# A minibinder against a DtxR family regulator

A leucine near the end of a helix, just ahead of a glycine and a short loop, marks this site on a DtxR family transcriptional regulator from Tissierellia. The binder is a helical protein of 79 residues. Every structure here is a prediction, and all statements about binding are inferred from those predictions without any measurement.

Target sequence: MSKSESQEMYLKTILLLRLGNQTSRSVDVANELGYSKASVSRAVSLLKGEKLIEVVEGGEIVFTNKGKEKALSVLERYKVLVKILKKLGLDDEEADEEACKLEHVIGDELYAKLKEFSEREDG

Starting binder: PLRGLELYRLVRAADPENDEELAREFGRFNQRAARRGVEVERVERLSAYGQRFFRGELSDEEKEAFFDLFRSLAEEVDQ

A model of the two together, with the target as the first chain:
């Protein structure tokens, strides 16, 4: 998994924790992903250095505007992929699993075409 | 797992304070809604209401707005 793909996974995880009314500290991210505290600490430091997140008093992770836009983009990719995969005949569990694998690796040009395709009423 | 409308009914009937289990189930519903294509802005609004609801901080009018939004999203997720 490339550096950018790893960052996308962390950003989506933080977004979902916050939507779920859960705390979004480094330990919460580590528990959600099943990763070590050391690995997550390094990832959080990199995201902070790229100005995608901030860590406020108490250790809570919050998004910058740039970070939130990127997290929403990743979630949007996931939703588009699930929609297409279900059209192809995958059930909910299969579509979720495969969308999670694909969302980090497809390029912007392919995603734009997939999104356009998903919006057509062909069926 | 509970259908969205079943969870909605439980939350509507709840004492808002000190029901940690129900608050967690509500949070899981939010995550499920976001993954299933509910517009994220609507999920964010529901989450913000929910945080205040479980702290007992919503007025009667705000509770009705919260419950109306929750019902709408629950119906969408259950489809």

That leucine is target L19. From binder helix 3, V40, V43 and E44 rest against it, while S47 and helix 2's N30 hydrogen-bond to its backbone. Nearby, binder Q31 reaches target L16, G20 and Q22, binder R35 lies on target Y78, and binder S47 and Q51 meet target N21. Each candidate is made from the current lead and compared with it, beginning with the starting binder.

## Helix 3 and target K68

As a result of E44D, predicted affinity toward the target is lost. This helix 3 residue touches target L19 and forms a salt bridge with target K68 as either glutamate or aspartate, and binder V38 and V40 even gain contacts with target K79. Aspartate is shorter and less suited to a helix, which may matter, but the contacts do not explain the loss.

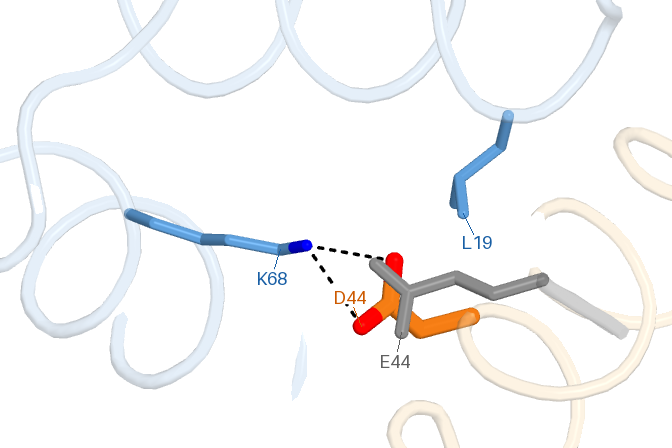
E44D beside target L19 and K68, with the old side chain in gray, the new one in orange and target residues in blue. Dashes in these pictures mark polar contacts in a single prediction; the description keeps to bonds found in a majority of the models.

## Helices 2 and 3 around target L19 to N21

Adding R35W/S47P to the binder should make binding much weaker. Binder R35 lies against target Y78, and S47 hydrogen-bonds to target N21 and the L19 backbone, but the candidate has no reliable docked structure. Proline removes the hydroxyl and tends to break helices, so it is a plausible cause, though the bulky tryptophan may contribute.

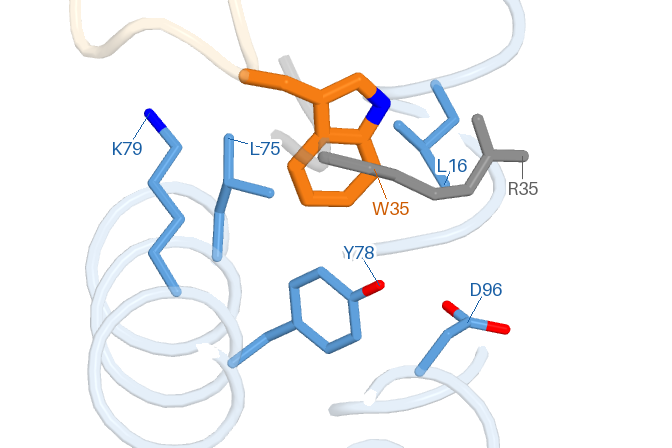
R35W with target L16, L75, Y78, K79 and D96.

What G27F does to predicted binding is weaken it. The helix 2 glycine only grazes target G20, whereas phenylalanine presses against G20 and N21. Meanwhile, binder N30 loses its hydrogen bond to the target L19 backbone, and S47 loses its bond to target N21. The ring seems to gain contact by crowding its polar neighbors out of position.

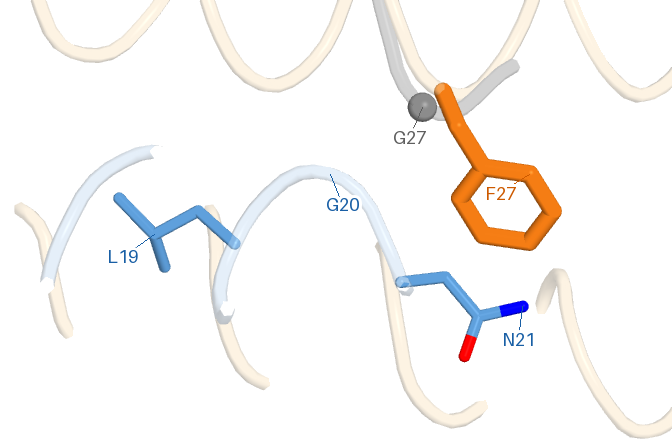
G27F with target L19, G20 and N21.

With Q31Y/G50L, much of the predicted affinity is lost. Binder Q31 normally hydrogen-bonds to the target L16 backbone and to Q22, while G50 on helix 3 just brushes target N21. The mutated binder cannot be placed with confidence. Both substitutions add bulk near the end of the target helix, and either could obstruct a close approach.

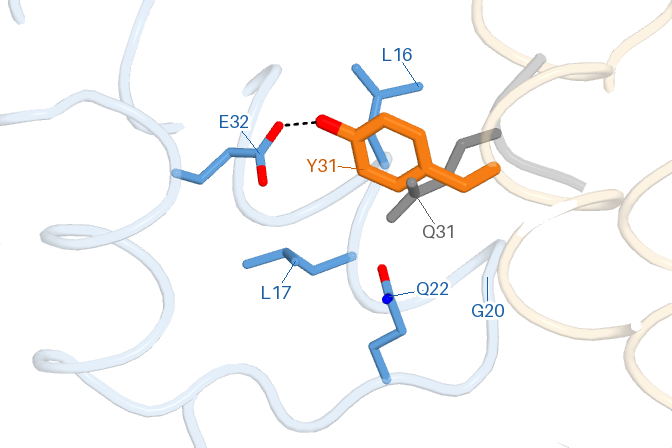
Q31Y with target L16, L17, G20, Q22 and E32.

Adding N30V/S47T should make binding far weaker. Both original residues hydrogen-bond to the backbone of target L19, and no dependable pose emerges without them. Valine cannot make such a bond. Threonine keeps a hydroxyl, but its extra methyl group may not fit where serine does.

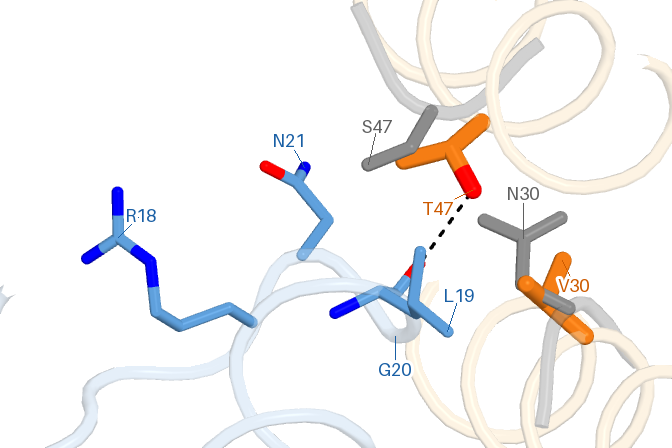
S47T and N30V with target R18, L19, G20 and N21.

## Helix 2 from target G20 to K79

What A34E/E44D does to modelled binding is weaken it. Binder A34 lightly touches target L16, L19, L75 and K79. Glutamate leans on L16 and forms a salt bridge with K79, while D44 keeps the bridge to target K68. However, binder Q31 loses its bond to the target L16 backbone, R35 leaves target Y78, and S47 loses its bond to target N21. E44D is unfavorable alone, so the effect of A34E is uncertain.

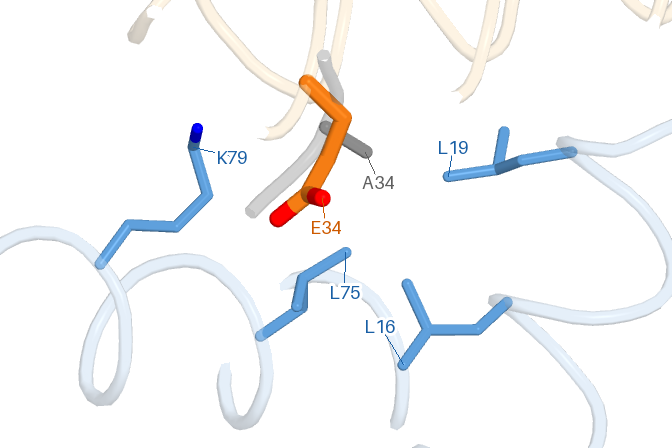
A34E with target L16, L19, L75 and K79.

As a result of R35E/E44S, predicted affinity drops sharply, and the model finds no convincing complex. Serine cannot replace the salt bridge from binder E44 to target K68. Glutamate at 35 trades the arginine lying on target Y78 for a negative charge near target D96. Either could be costly.

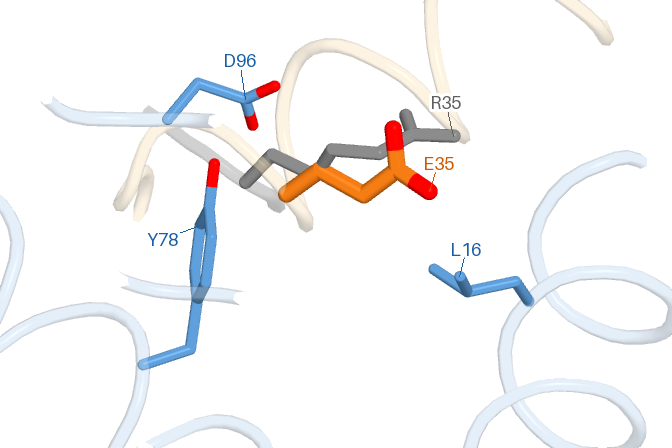
R35E with target L16, Y78 and D96.

Adding F26N/G27M is expected to make binding much weaker. These helix 2 residues make only glancing contact, F26 with target N21 and G27 with target G20, yet the candidate's placement becomes unreliable. Methionine may crowd the target as phenylalanine seems to at position 27, and losing the F26 ring could loosen the binder's own core.

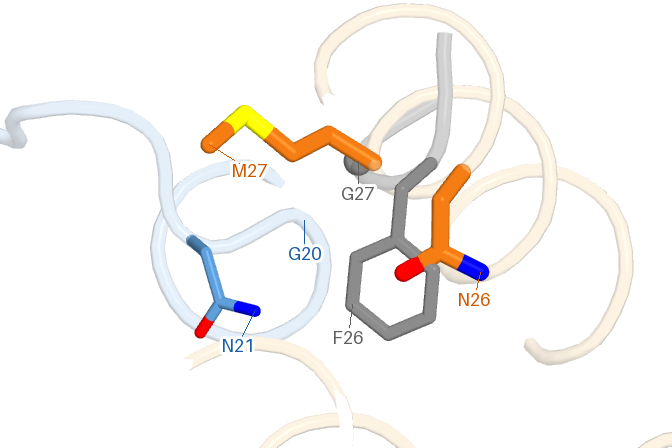
G27M and F26N with target G20 and N21.

What N30V/R35M does to predicted binding is strengthen it, and this candidate becomes the current lead. Binder V30 exchanges a hydrogen bond to the target L19 backbone for nonpolar contact with that leucine. M35 keeps the contact with target Y78 and adds target L16. The better hydrophobic match seems to outweigh the loss of the Q31 bond to target Q22, the Q51 bond to target N21 and the E44 contact with target L19.

Neither mutation is tested alone. Since V30 is tolerated here, though, S47T becomes the likelier problem in N30V/S47T.

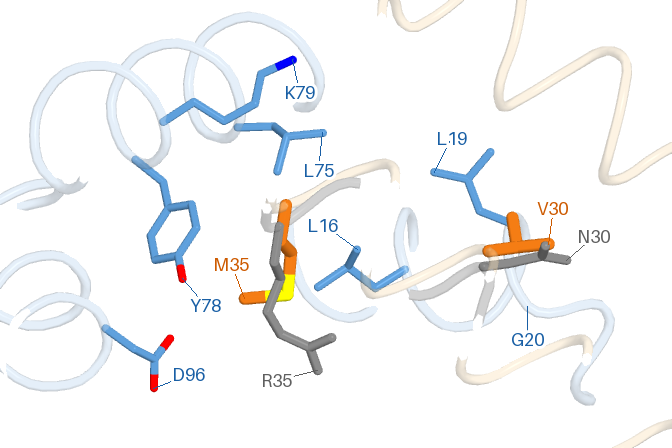
R35M and N30V with target L16, L19, G20, L75, Y78, K79 and D96.

## Around the target N21 loop

S47D brings a large loss of predicted affinity. In the current lead, binder S47 hydrogen-bonds to the target L19 backbone and uses its own backbone to bond to target N21. Aspartate still touches L19 but replaces those bonds with one to the target G20 backbone, and binder V43 slips off L19. Carbonyl groups at the end of a helix favor hydrogen-bond donors, which may be why a small hydroxyl suits this spot better than a carboxylate.

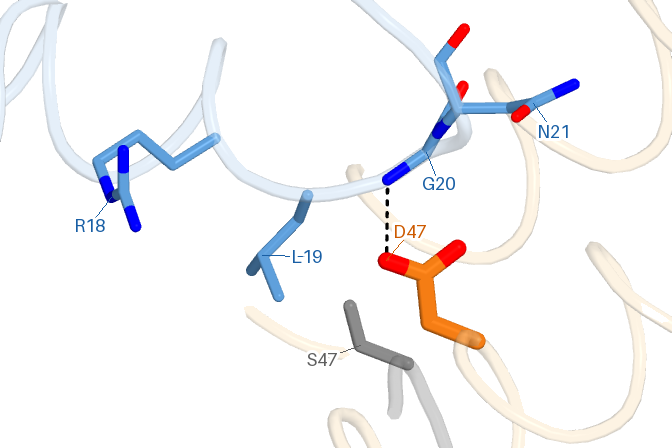
S47D with target R18, L19, G20 and N21.

Adding Q51Y should make binding tighter, and the mutation is carried forward. Both side chains lie against target N21 from helix 3, and no new hydrogen bond appears. The aromatic ring probably offers the asparagine a broader, more rigid surface than glutamine does.

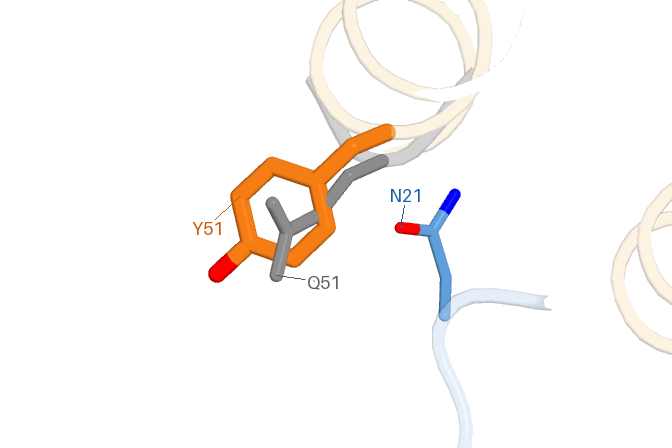
Q51Y with target N21.

What A34V/Y51E does to computed binding is weaken it. Valine makes firmer contact with target L19 and L75 than alanine does, but binder V43 loses its contact with L19. Glutamate still meets target N21, now without a ring. The loss could come from crowding at 34, from giving up the tyrosine, or from both.

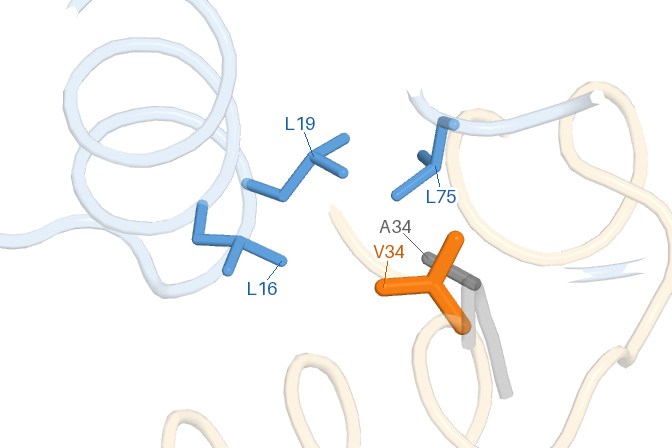
A34V with target L16, L19 and L75.

## Helix 2 and the loop facing target K79

As a result of Q31T/V38Y, predicted affinity falls steeply. Threonine appears too short to replace binder Q31: it only skims target L16 and G20 and makes no bond to the L16 backbone. In the binder loop, Y38 loses the backbone hydrogen bond that V38 makes to target K79. Binder V43 also leaves target L19, so the damage is spread across the interface.

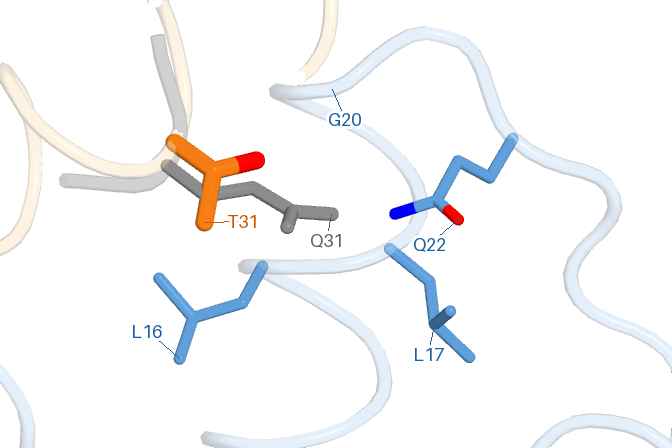
Q31T with target L16, L17, G20 and Q22.

Adding A34D alone should make binding far weaker, and the complex can no longer be modelled with confidence. The alanine faces target L16, L19 and L75, where a short carboxylate would probably be shielded from water despite target K79 nearby. Together with the glutamate and valine candidates, this suggests that position 34 is best kept small and nonpolar.

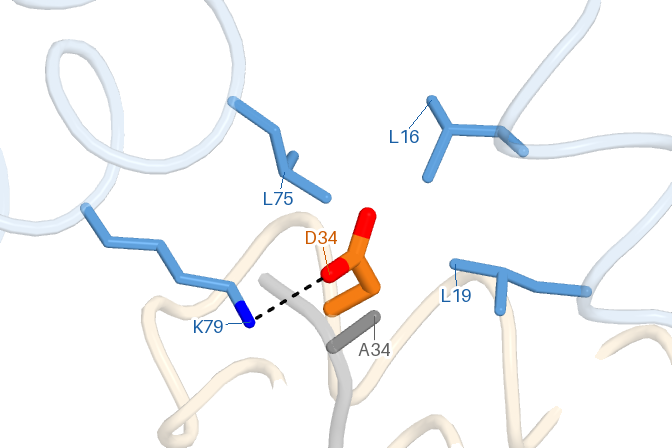
A34D with target L16, L19, L75 and K79.

What R36S/E61A does to predicted binding is strengthen it, and both mutations join the current lead. Binder R36, in the loop, gives up a salt bridge with target D92, and serine merely brushes target K79. Position 61 on helix 4 has no consistent target contact before or after, and binder V43 loses its contact with target L19. These contacts do not account for the gain, and neither mutation can be credited separately.

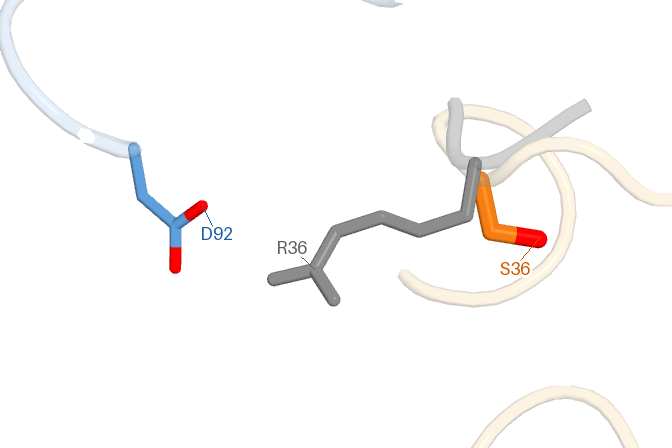
R36S with target D92.

## Helix 3 beside target K68 and L72

With S36A/E44K, a great deal of predicted affinity is lost. Alanine gives up the serine's faint contact with target K79. Lysine removes the salt bridge to target K68 and puts a like charge near it, only grazing target L19 and L72. Binder V40 also leaves L72, and Q31 leaves target G20. The charge reversal is the likelier cause, although it is not isolated.

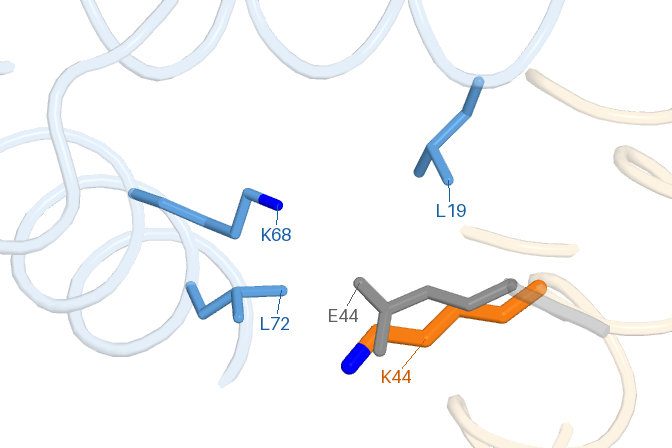
E44K with target L19, K68 and L72.

Adding E44H/Y51F should make binding much weaker. Histidine rests on target L19 but forms no salt bridge with target K68, and binder V40 again loses target L72. Phenylalanine keeps the contact with target N21. The missing bridge is the more obvious explanation, but a role for the tyrosine hydroxyl cannot be excluded.

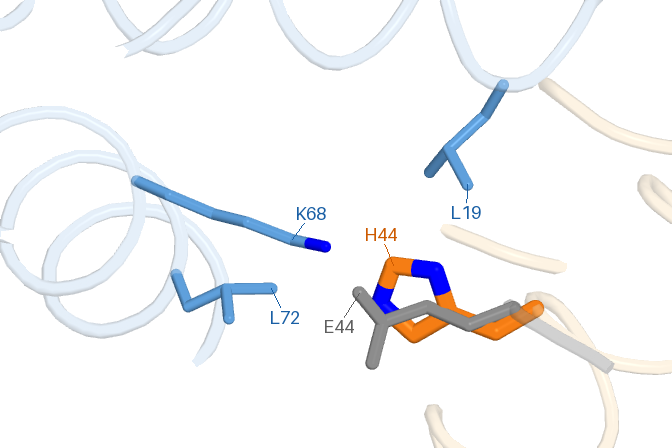
E44H with target L19, K68 and L72.

## Helix 2 against target L16 and G20

What Q31W/Y51Q does to predicted binding is weaken it. Tryptophan spreads over target L16, L17 and E32 but loses the glutamine's hydrogen bond to the L16 backbone. Binder S47 also loses its backbone bond to target N21, although Q51 still touches that residue. Because Y51Q undoes an earlier gain, the tryptophan's own effect is unclear.

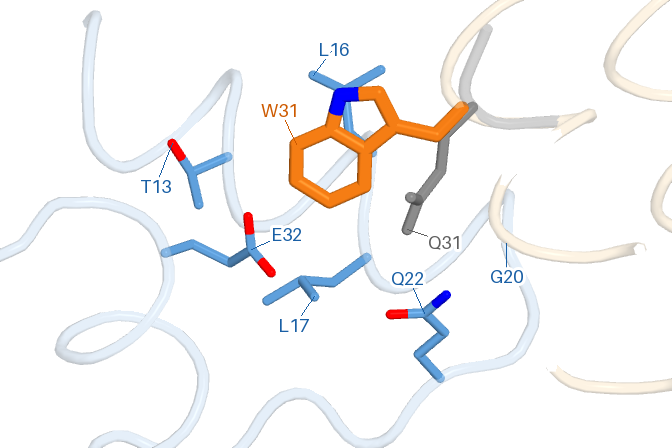
Q31W with target T13, L16, L17, G20, Q22 and E32.

As a result of G27N/Q31M, predicted affinity is greatly reduced. Binder N27 sits against target G20, which glycine hardly reaches, and hydrogen-bonds to target N21. Methionine keeps the contacts with target L16 and G20 but cannot donate a bond to the L16 backbone. Binder A34 and E44 also gain contacts, with target K79 and L19 respectively. The lost bond or crowding at 27 may outweigh these additions.

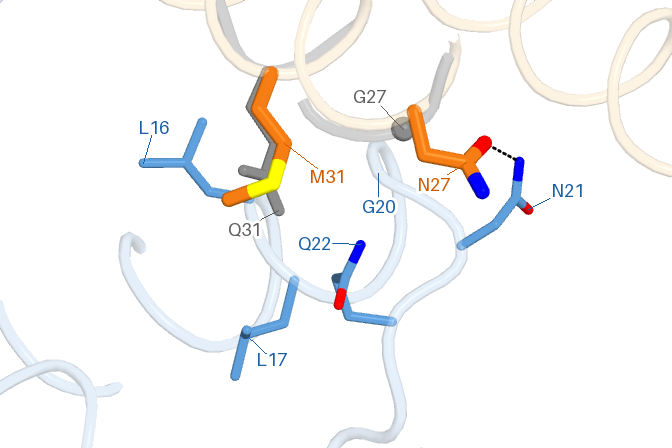
Q31M and G27N with target L16, L17, G20, N21 and Q22.

## The whole interface

The best design overall carries N30V/R35M/R36S/Q51Y/E61A. It is predicted to bind far better than the starting binder, with a confidently modelled interface.

Final binder: PLRGLELYRLVRAADPENDEELAREFGRFVQRAAMSGVEVERVERLSAYGYRFFRGELSDAEKEAFFDLFRSLAEEVDQ

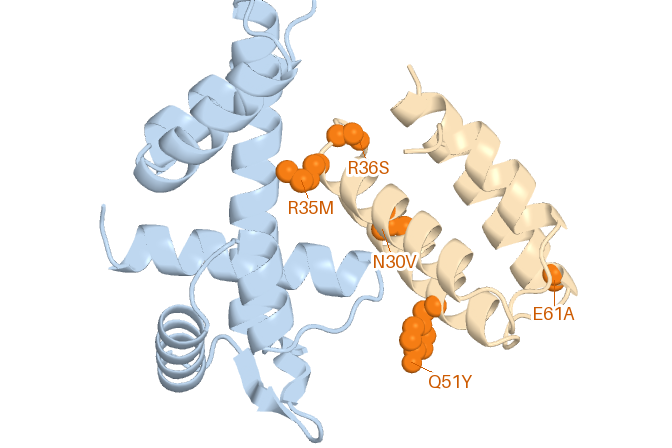
The final complex, with the target in pale blue, the binder in pale orange and side chains that differ from the start as orange spheres.

The predictions favor nonpolar side chains over the target's hydrophobic patch: binder V30 on target L19, M35 across target L16 and Y78, and V40 on target L72. They also favor an aromatic residue at binder position 51, with tyrosine lying against target N21.

Polar contacts appear to position the binder around that patch. The best models keep Q31 bonded to the target L16 backbone, a small S47 bonded to target N21 and the L19 backbone, and the V38 backbone bonded to target K79. At position 44 they prefer glutamate opposite target K68, even over aspartate. The case for Q31 and V38 rests on paired mutations, so it is less certain.

The predictions disfavor bulk at binder position 27, anything larger or charged in place of A34, replacing S47, and removing the negative charge at 44. Added contacts are a poor guide on their own, as several candidates gain them while losing hydrogen bonds at the end of the target helix and are predicted to bind more weakly.